Designing a minibinder against a Frankia EthD family reductase

The target is an EthD family reductase from Frankia, possibly a single domain of it.

Target sequence: MIRWTVFYPKTEGATFDHDYYRDKHIPVFAAALGRSDVEVTRGIDGPHEASATVTFDSLDELKAALAKLDFKFLADDLPNYSTVPGQVQVSETAG

The starting minibinder, 78 residues long: SEREAVKELRELLKGFNKTEAAEIFDLVLEIDDDSVEEQEKVFSKSKRKALKKLRKLFKGYSKEEASYLFSLVIFSIQ

Co-folded model of the target and the binder:
Amino acid sequence: MIRWTVFYPKTEGATFDHDYYRDKHIPVFAAALGRSDVEVTRGIDGPHEASATVTFDSLDELKAALAKLDFKFLADDLPNYSTVPGQVQVSETAG
Amino acid sequence: SEREAVKELRELLKGFNKTEAAEIFDLVLEIDDDSVEEQEKVFSKSKRKALKKLRKLFKGYSKEEASYLFSLVIFSIQ
């Protein structure tokens, strides 16, 4: 099981529009991937304000999905929901 | 190695904002398309230089592999 997650930090002075992210941004991201199962989180405690996660059966499946993304749209849409960029973590099941 | 490629990718995109980096990447794997040639003509000198270096970096990479590596970098660009 491969997990792709983008995390957005809790940074002093930063803002994050959770409603826009969930209702506007993520649906476009999910549609580009041909998926309906993007998990969106709102941070309670810890270093992250928000995250989005998608899982894949293999790294090859993840790479094929990422090739479908419109990175220009994703870049242009960021200011509509976040004052700070995110950070990607790619992981595999370890146990 | 992919780690070395990611490091070079970050260095080549240094100085571009997220939108500019995405614009450059859109053209990395597209060669001799009429649309690509027209988009490339409106690039600044710095964008065209970065495009050439990125095409060299990704030589031999599939679209899927290049997109994967780019995704590791682009999300963190302001």

The target's site combines helical residues, mainly between Leu59 and Leu78, with strand residues including Trp4, Val6, Val88 and Val90, and a loop carrying Pro85 and Gly86. The binder meets it chiefly with helices 2 and 5. Every structure and outcome here is a model's prediction, not an experimental result. Each variant is made from, and compared with, the best design so far, called the parent.

Problem: Does mutating binder glutamate 64 to tryptophan leave the target more firmly bound in the model?

Solution: No, far less firmly. Both side chains lie against target Lys63 and Ala64, but the binder's neighboring Lys63 loses target Ala67. Added bulk or lost negative charge may unsettle this part of helix 5.

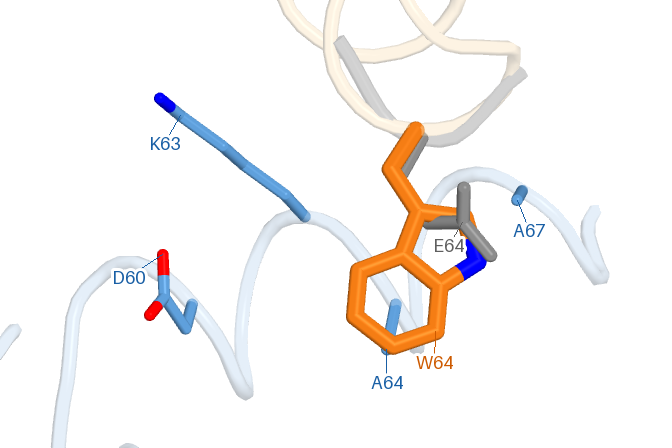
Glutamate 64 (gray) to tryptophan (orange), with target Asp60, Lys63, Ala64 and Ala67 in blue. Dashes in these pictures mark polar contacts in a single prediction; a bond that most other predictions lack is treated as absent in the text.

Problem: Is a variant with glutamate 64 to tryptophan, glutamate 65 to aspartate, serine 67 to methionine and tyrosine 68 to methionine a stronger predicted binder?

Solution: No, it is far weaker, and cannot be placed reliably. The parent's Tyr68 rests among target Leu59, Leu62, Lys63, Leu66 and Val90. Losing that ring may hurt, although the tryptophan is already damaging alone.

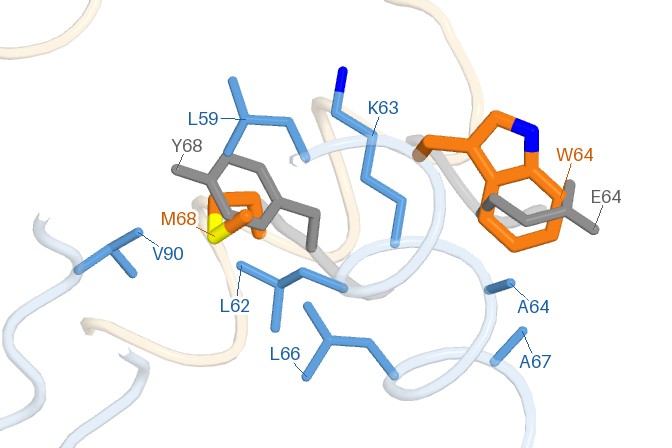
Tyrosine 68 to methionine and glutamate 64 to tryptophan, near target Leu59, Lys63 and Val90.

Problem: Would phenylalanine 70 to alanine be expected to mature affinity?

Solution: No, it erodes predicted affinity. Alanine still reaches target Phe71, and binder Leu29 and Phe75 gain hydrophobic contacts. However, binder Thr19 and Ala22 lose target Lys72, and Thr19 its hydrogen bond to target Asp76. The ring on helix 5 may help position helix 2.

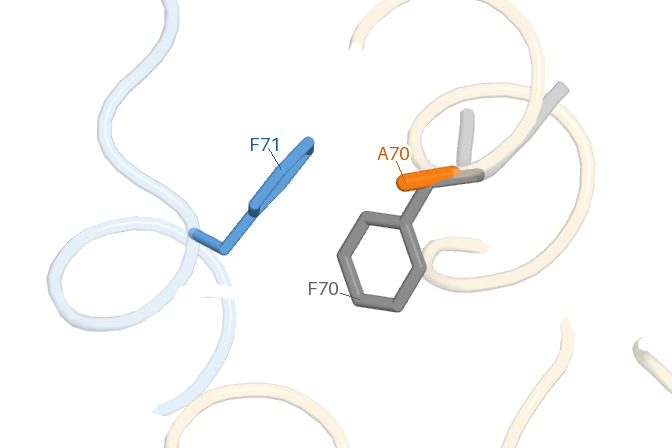
Phenylalanine 70 to alanine, beside target Phe71.

Problem: Do tyrosine 68 to glutamate and serine 76 to tryptophan tighten the modelled hold?

Solution: No, they loosen it greatly, leaving the binding arrangement uncertain. Glutamate would bring charge into a largely hydrophobic patch, while tryptophan might disturb Ser76's backbone hydrogen bond to target Gly86. Either could be responsible.

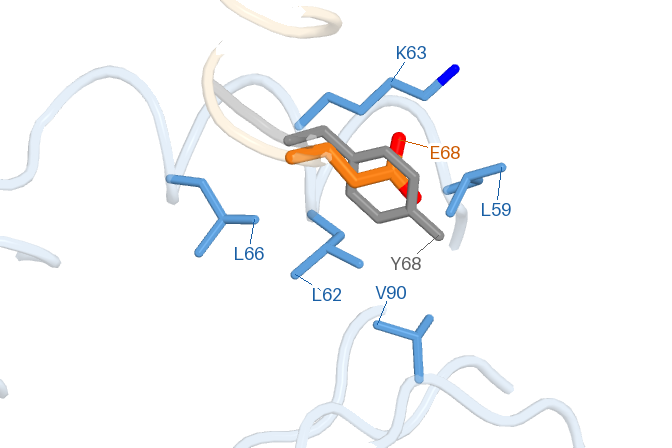
Tyrosine 68 to glutamate, among target Leu59, Leu62, Leu66 and Val90.

Problem: Is the variant with threonine 19 to serine and glutamine 78 to proline predicted to bind more strongly?

Solution: Yes, and it becomes the parent. On helix 2, Ser19 keeps the hydrogen bond to target Asp76 and now forms one with target Lys72, which threonine only leaned against. At the binder's tail, proline gives up a hydrogen bond to target Thr83's backbone and only grazes target Pro85. Serine's new bond could explain the gain, but neither mutation is tested alone.

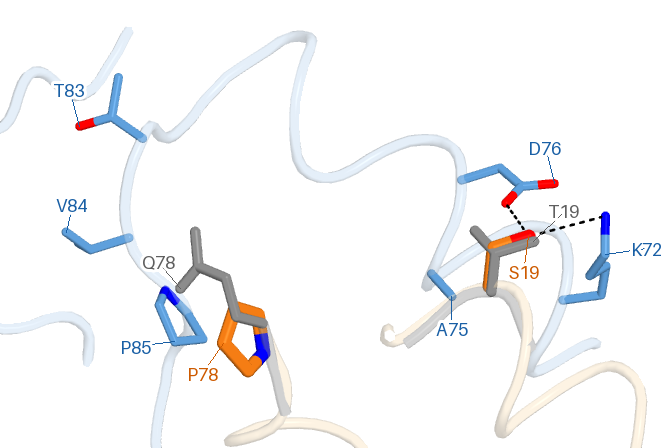
Threonine 19 to serine and glutamine 78 to proline, with target Lys72, Asp76 and Pro85.

Problem: Would serine 71 to threonine count as affinity maturation?

Solution: No, predicted affinity stays flat. This helix 5 residue trades target Phe71 for Trp4, Leu66 and Val88. Binder Ser67 and Phe75 gain contacts, but binder Tyr68 loses target Leu66, so the extra methyl group seems mostly to redistribute packing. Serine stays.

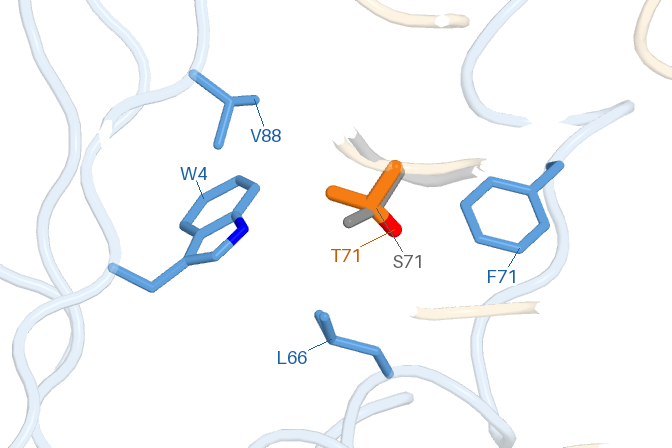
Serine 71 to threonine, among target Trp4, Leu66, Phe71 and Val88.

Problem: Is the target held more firmly after serine 19 to glutamate, lysine 63 to valine, serine 67 to phenylalanine and serine 71 to aspartate in the binder?

Solution: No, far less firmly in the prediction, which finds no dependable placement. The new acids would approach target Asp76 and hydrophobic Phe71, and phenylalanine might crowd target Leu66 and Ala67. These possible causes cannot be separated.

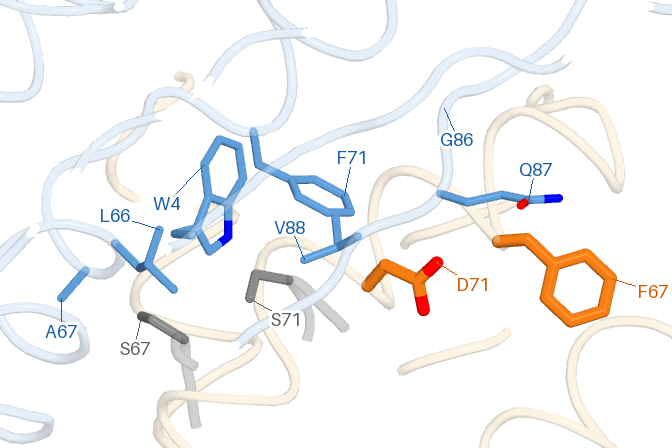
Serine 71 to aspartate and serine 67 to phenylalanine, near target Leu66, Ala67 and Phe71.

Problem: Is the isoleucine 77 to asparagine variant a stronger binder?

Solution: No, it is predicted to be much weaker. This loop residue now settles against target Pro85 and makes a backbone hydrogen bond with target Gly86. Binder Phe75 loses its own bond to Gly86, and binder Lys18 leaves target Ala75 and Leu78. The local gain apparently comes with a less favorable overall fit.

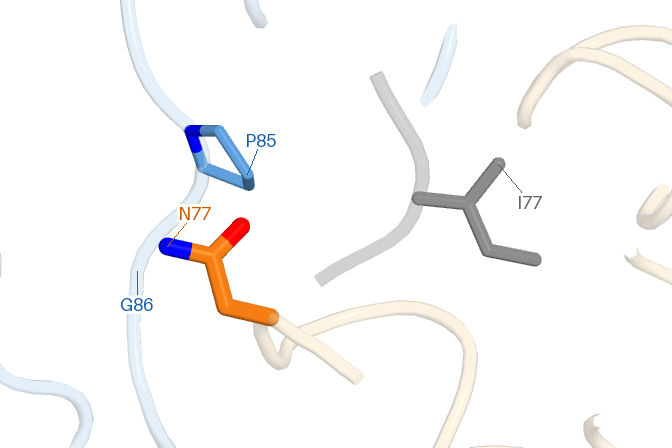
Isoleucine 77 to asparagine, with the old binder overlaid on the new pose, beside target Pro85 and Gly86.

Problem: Would glutamate 11 to arginine, glutamate 65 to aspartate, phenylalanine 75 to tyrosine and isoleucine 77 to leucine together mature affinity?

Solution: Yes, computed affinity improves, and all four carry forward. On helix 5, Asp65 gains a salt bridge to target Lys63. Tyr75 retains target Trp4, Val88 and the Gly86 backbone bond while adding Val6, though binder Ser76 loses its bond to Gly86. Arg11 on helix 1 makes no lasting contact, and Leu77 only brushes target Pro85. No single mutation can take the credit.

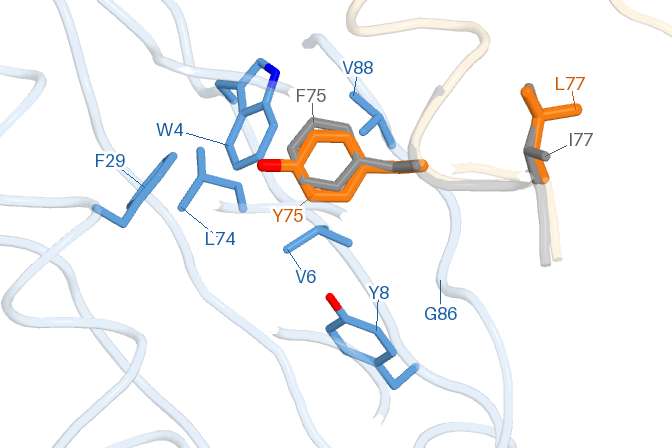
Phenylalanine 75 to tyrosine and isoleucine 77 to leucine, with target Trp4, Val6, Gly86 and Val88.

Problem: Do lysine 18 to isoleucine and tyrosine 75 to phenylalanine give a firmer modelled grip?

Solution: No, it is about as firm, and the parent stays. Ile18 on helix 2 keeps target Ala75 but loses Leu78. Phe75 retains tyrosine's partners and adds target Leu74. Either aromatic ring seems acceptable, unless the mutations offset each other.

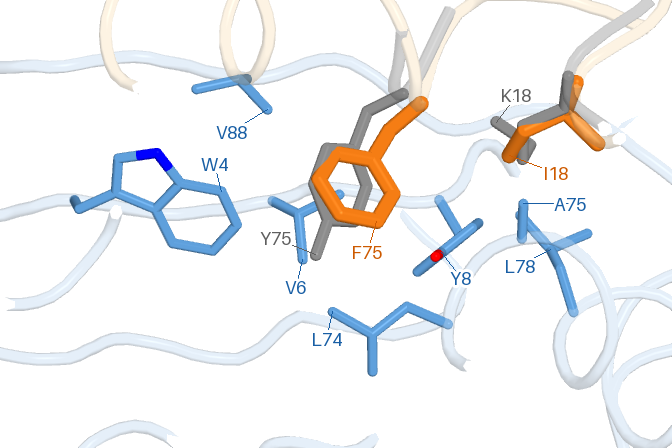
Tyrosine 75 to phenylalanine and lysine 18 to isoleucine, with target Trp4, Leu74, Ala75 and Leu78.

Problem: Does valine 28 to alanine make a stronger binder?

Solution: No, it is expected to bind about as well, and is not kept. Neither side chain at this helix 2 position steadily engages the target. Binder Ser76 regains its bond to target Gly86 without evident benefit.

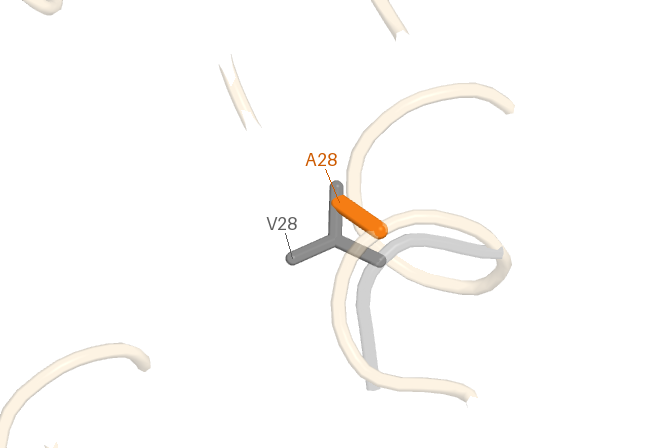
Valine 28 to alanine, with no target residue near enough to draw.

Problem: Would aspartate 65 to tryptophan be an affinity-maturing change?

Solution: No, modelled affinity is level, so aspartate remains. Tryptophan lies along target Lys63, which loses its salt bridges to binder positions 65 and 2. Packing against lysine's hydrocarbon stem may compensate for the charge pairs.

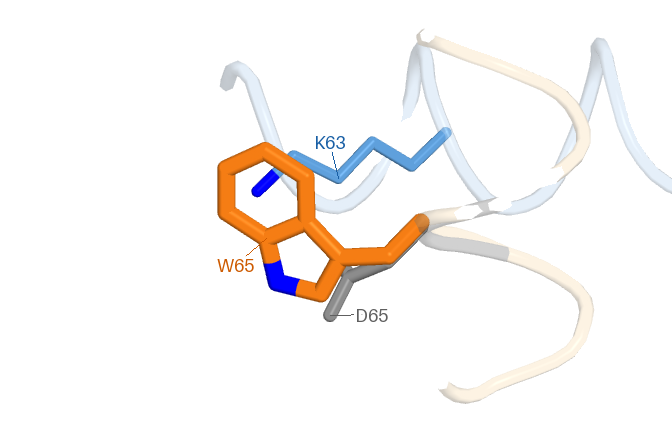
Aspartate 65 to tryptophan, beside target Lys63.

Problem: Does phenylalanine 25 to isoleucine secure the target more firmly?

Solution: No, the predicted hold is weaker. This helix 2 position still meets target Phe71, which binder Leu29 now joins, so the contacts alone do not explain the loss. A flat ring may fit Phe71 better than a branched chain does.

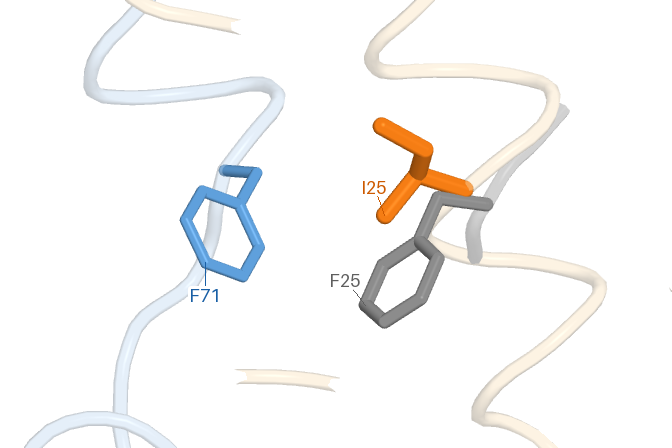
Phenylalanine 25 to isoleucine, against target Phe71.

Problem: Is the glutamate 64 to aspartate variant stronger?

Solution: No, its computed binding is similar, and glutamate stays. Both acids touch target Lys63 and Ala64. Unlike the earlier tryptophan, aspartate is small and keeps a negative charge near that lysine, which may be why it is tolerated.

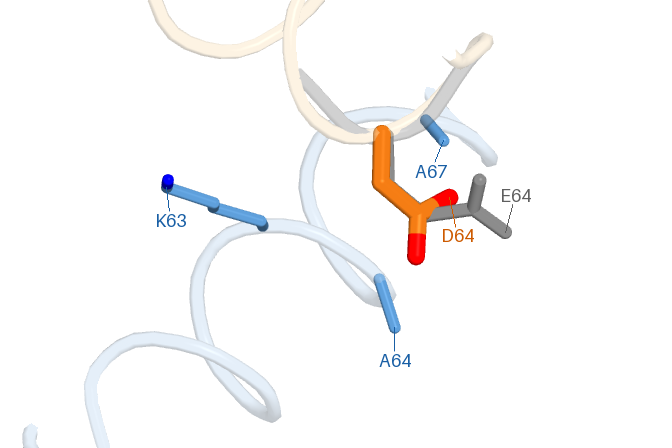
Glutamate 64 to aspartate, near target Lys63, Ala64 and Ala67.

Problem: Would affinity mature with glutamate 2 to aspartate, lysine 18 to phenylalanine, alanine 22 to tyrosine and serine 67 to tryptophan?

Solution: No, predicted affinity erodes sharply. All three new rings reach target Phe71, while binder Phe25 loses it. Binder Ser19 also loses target Asp76, Glu23 leaves target Lys72, and the shorter Asp2 no longer pairs with target Lys63. The rings plausibly crowd out existing interactions.

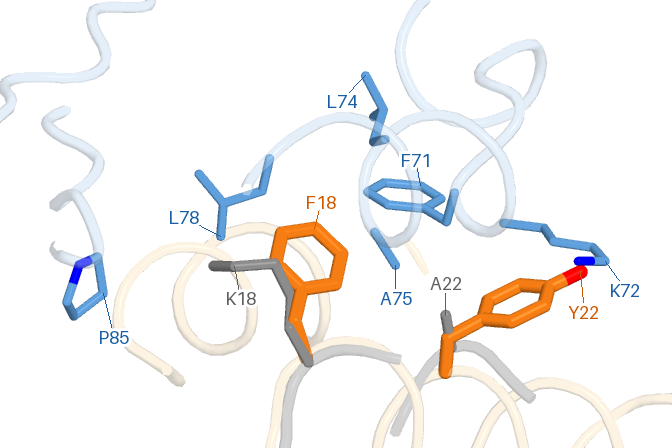
Lysine 18 to phenylalanine and alanine 22 to tyrosine, with target Phe71, Lys72, Leu74 and Ala75.

Problem: Do tyrosine 75 to lysine and proline 78 to isoleucine leave the target more tightly bound?

Solution: No, far more loosely in the model. Lys75 loses the ring's packing against the target's strands and the backbone bond to target Gly86. Binder Ile74 leaves target Phe71, and Ile78 merely skims target Leu78. Charge on a hydrophobic surface is the likelier cause, though it is not isolated.

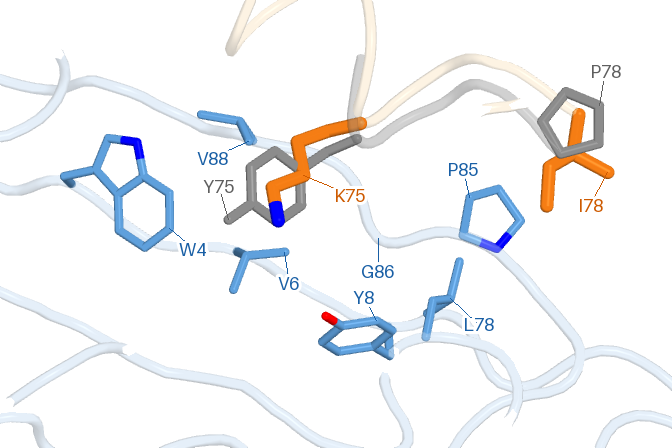
Tyrosine 75 to lysine and proline 78 to isoleucine, with target Trp4, Leu78, Gly86 and Val88.

Problem: Is the lysine 18 to alanine variant a stronger binder?

Solution: Yes, it is predicted to be stronger, and becomes the parent. Alanine keeps target Ala75 and gives up Leu78. On helix 5, binder Ser71 gains a hydrogen bond to target Trp4, and Leu72 meets target Val88. A small side chain may let the binder seat better. Larger isoleucine and phenylalanine brought no gain here, although both came with other mutations.

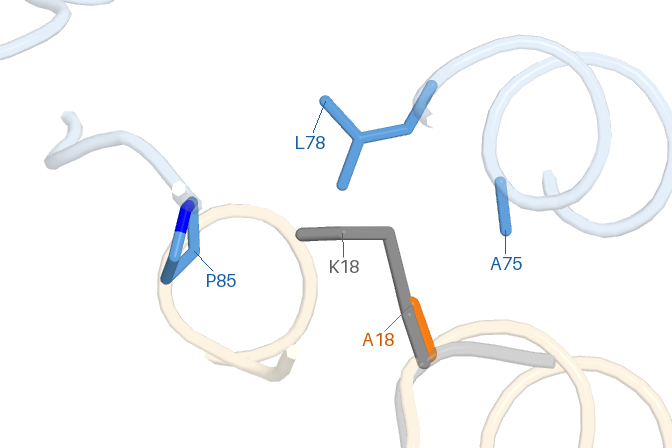
Lysine 18 to alanine, near target Ala75, Leu78 and Pro85.

This variant is the best overall, with far better predicted binding than the start. It carries glutamate 11 to arginine, lysine 18 to alanine, threonine 19 to serine, glutamate 65 to aspartate, phenylalanine 75 to tyrosine, isoleucine 77 to leucine and glutamine 78 to proline.

Final sequence: SEREAVKELRRLLKGFNASEAAEIFDLVLEIDDDSVEEQEKVFSKSKRKALKKLRKLFKGYSKEDASYLFSLVIYSLP

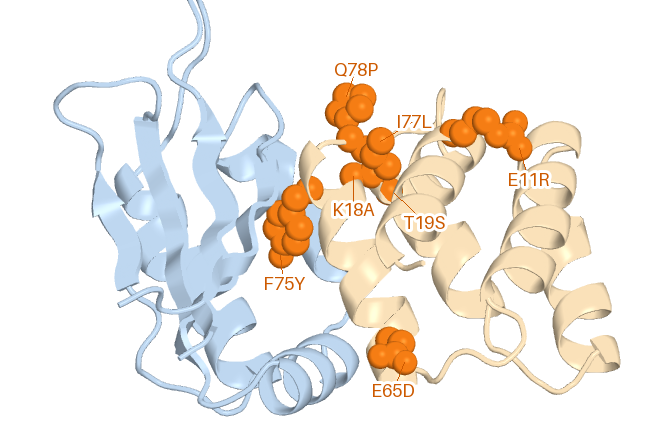
The final complex, with the target pale blue, the binder pale orange and side chains that differ from the start as orange spheres.

The predictions favor a binder with well-placed aromatic rings: Phe25 and Phe70 against target Phe71, and tyrosine or phenylalanine at 75 over target Trp4, Val6 and Val88, its backbone bonded to target Gly86. Binder Tyr68 appears to suit the target's leucine-rich patch, although it is never mutated alone.

Around these rings, the predictions favor small binder residues: alanine at 18, serine at 19 to hydrogen-bond with target Lys72 and Asp76, and serine or threonine at 71. Near target Lys63, either acid suits binder position 64, while 65 is more permissive. They disfavor tryptophan at 64, asparagine at 77 and removing the rings at 25 or 70. Combined mutations also suggest avoiding charge at 68, 71 or 75 and bulk at 22 or 67.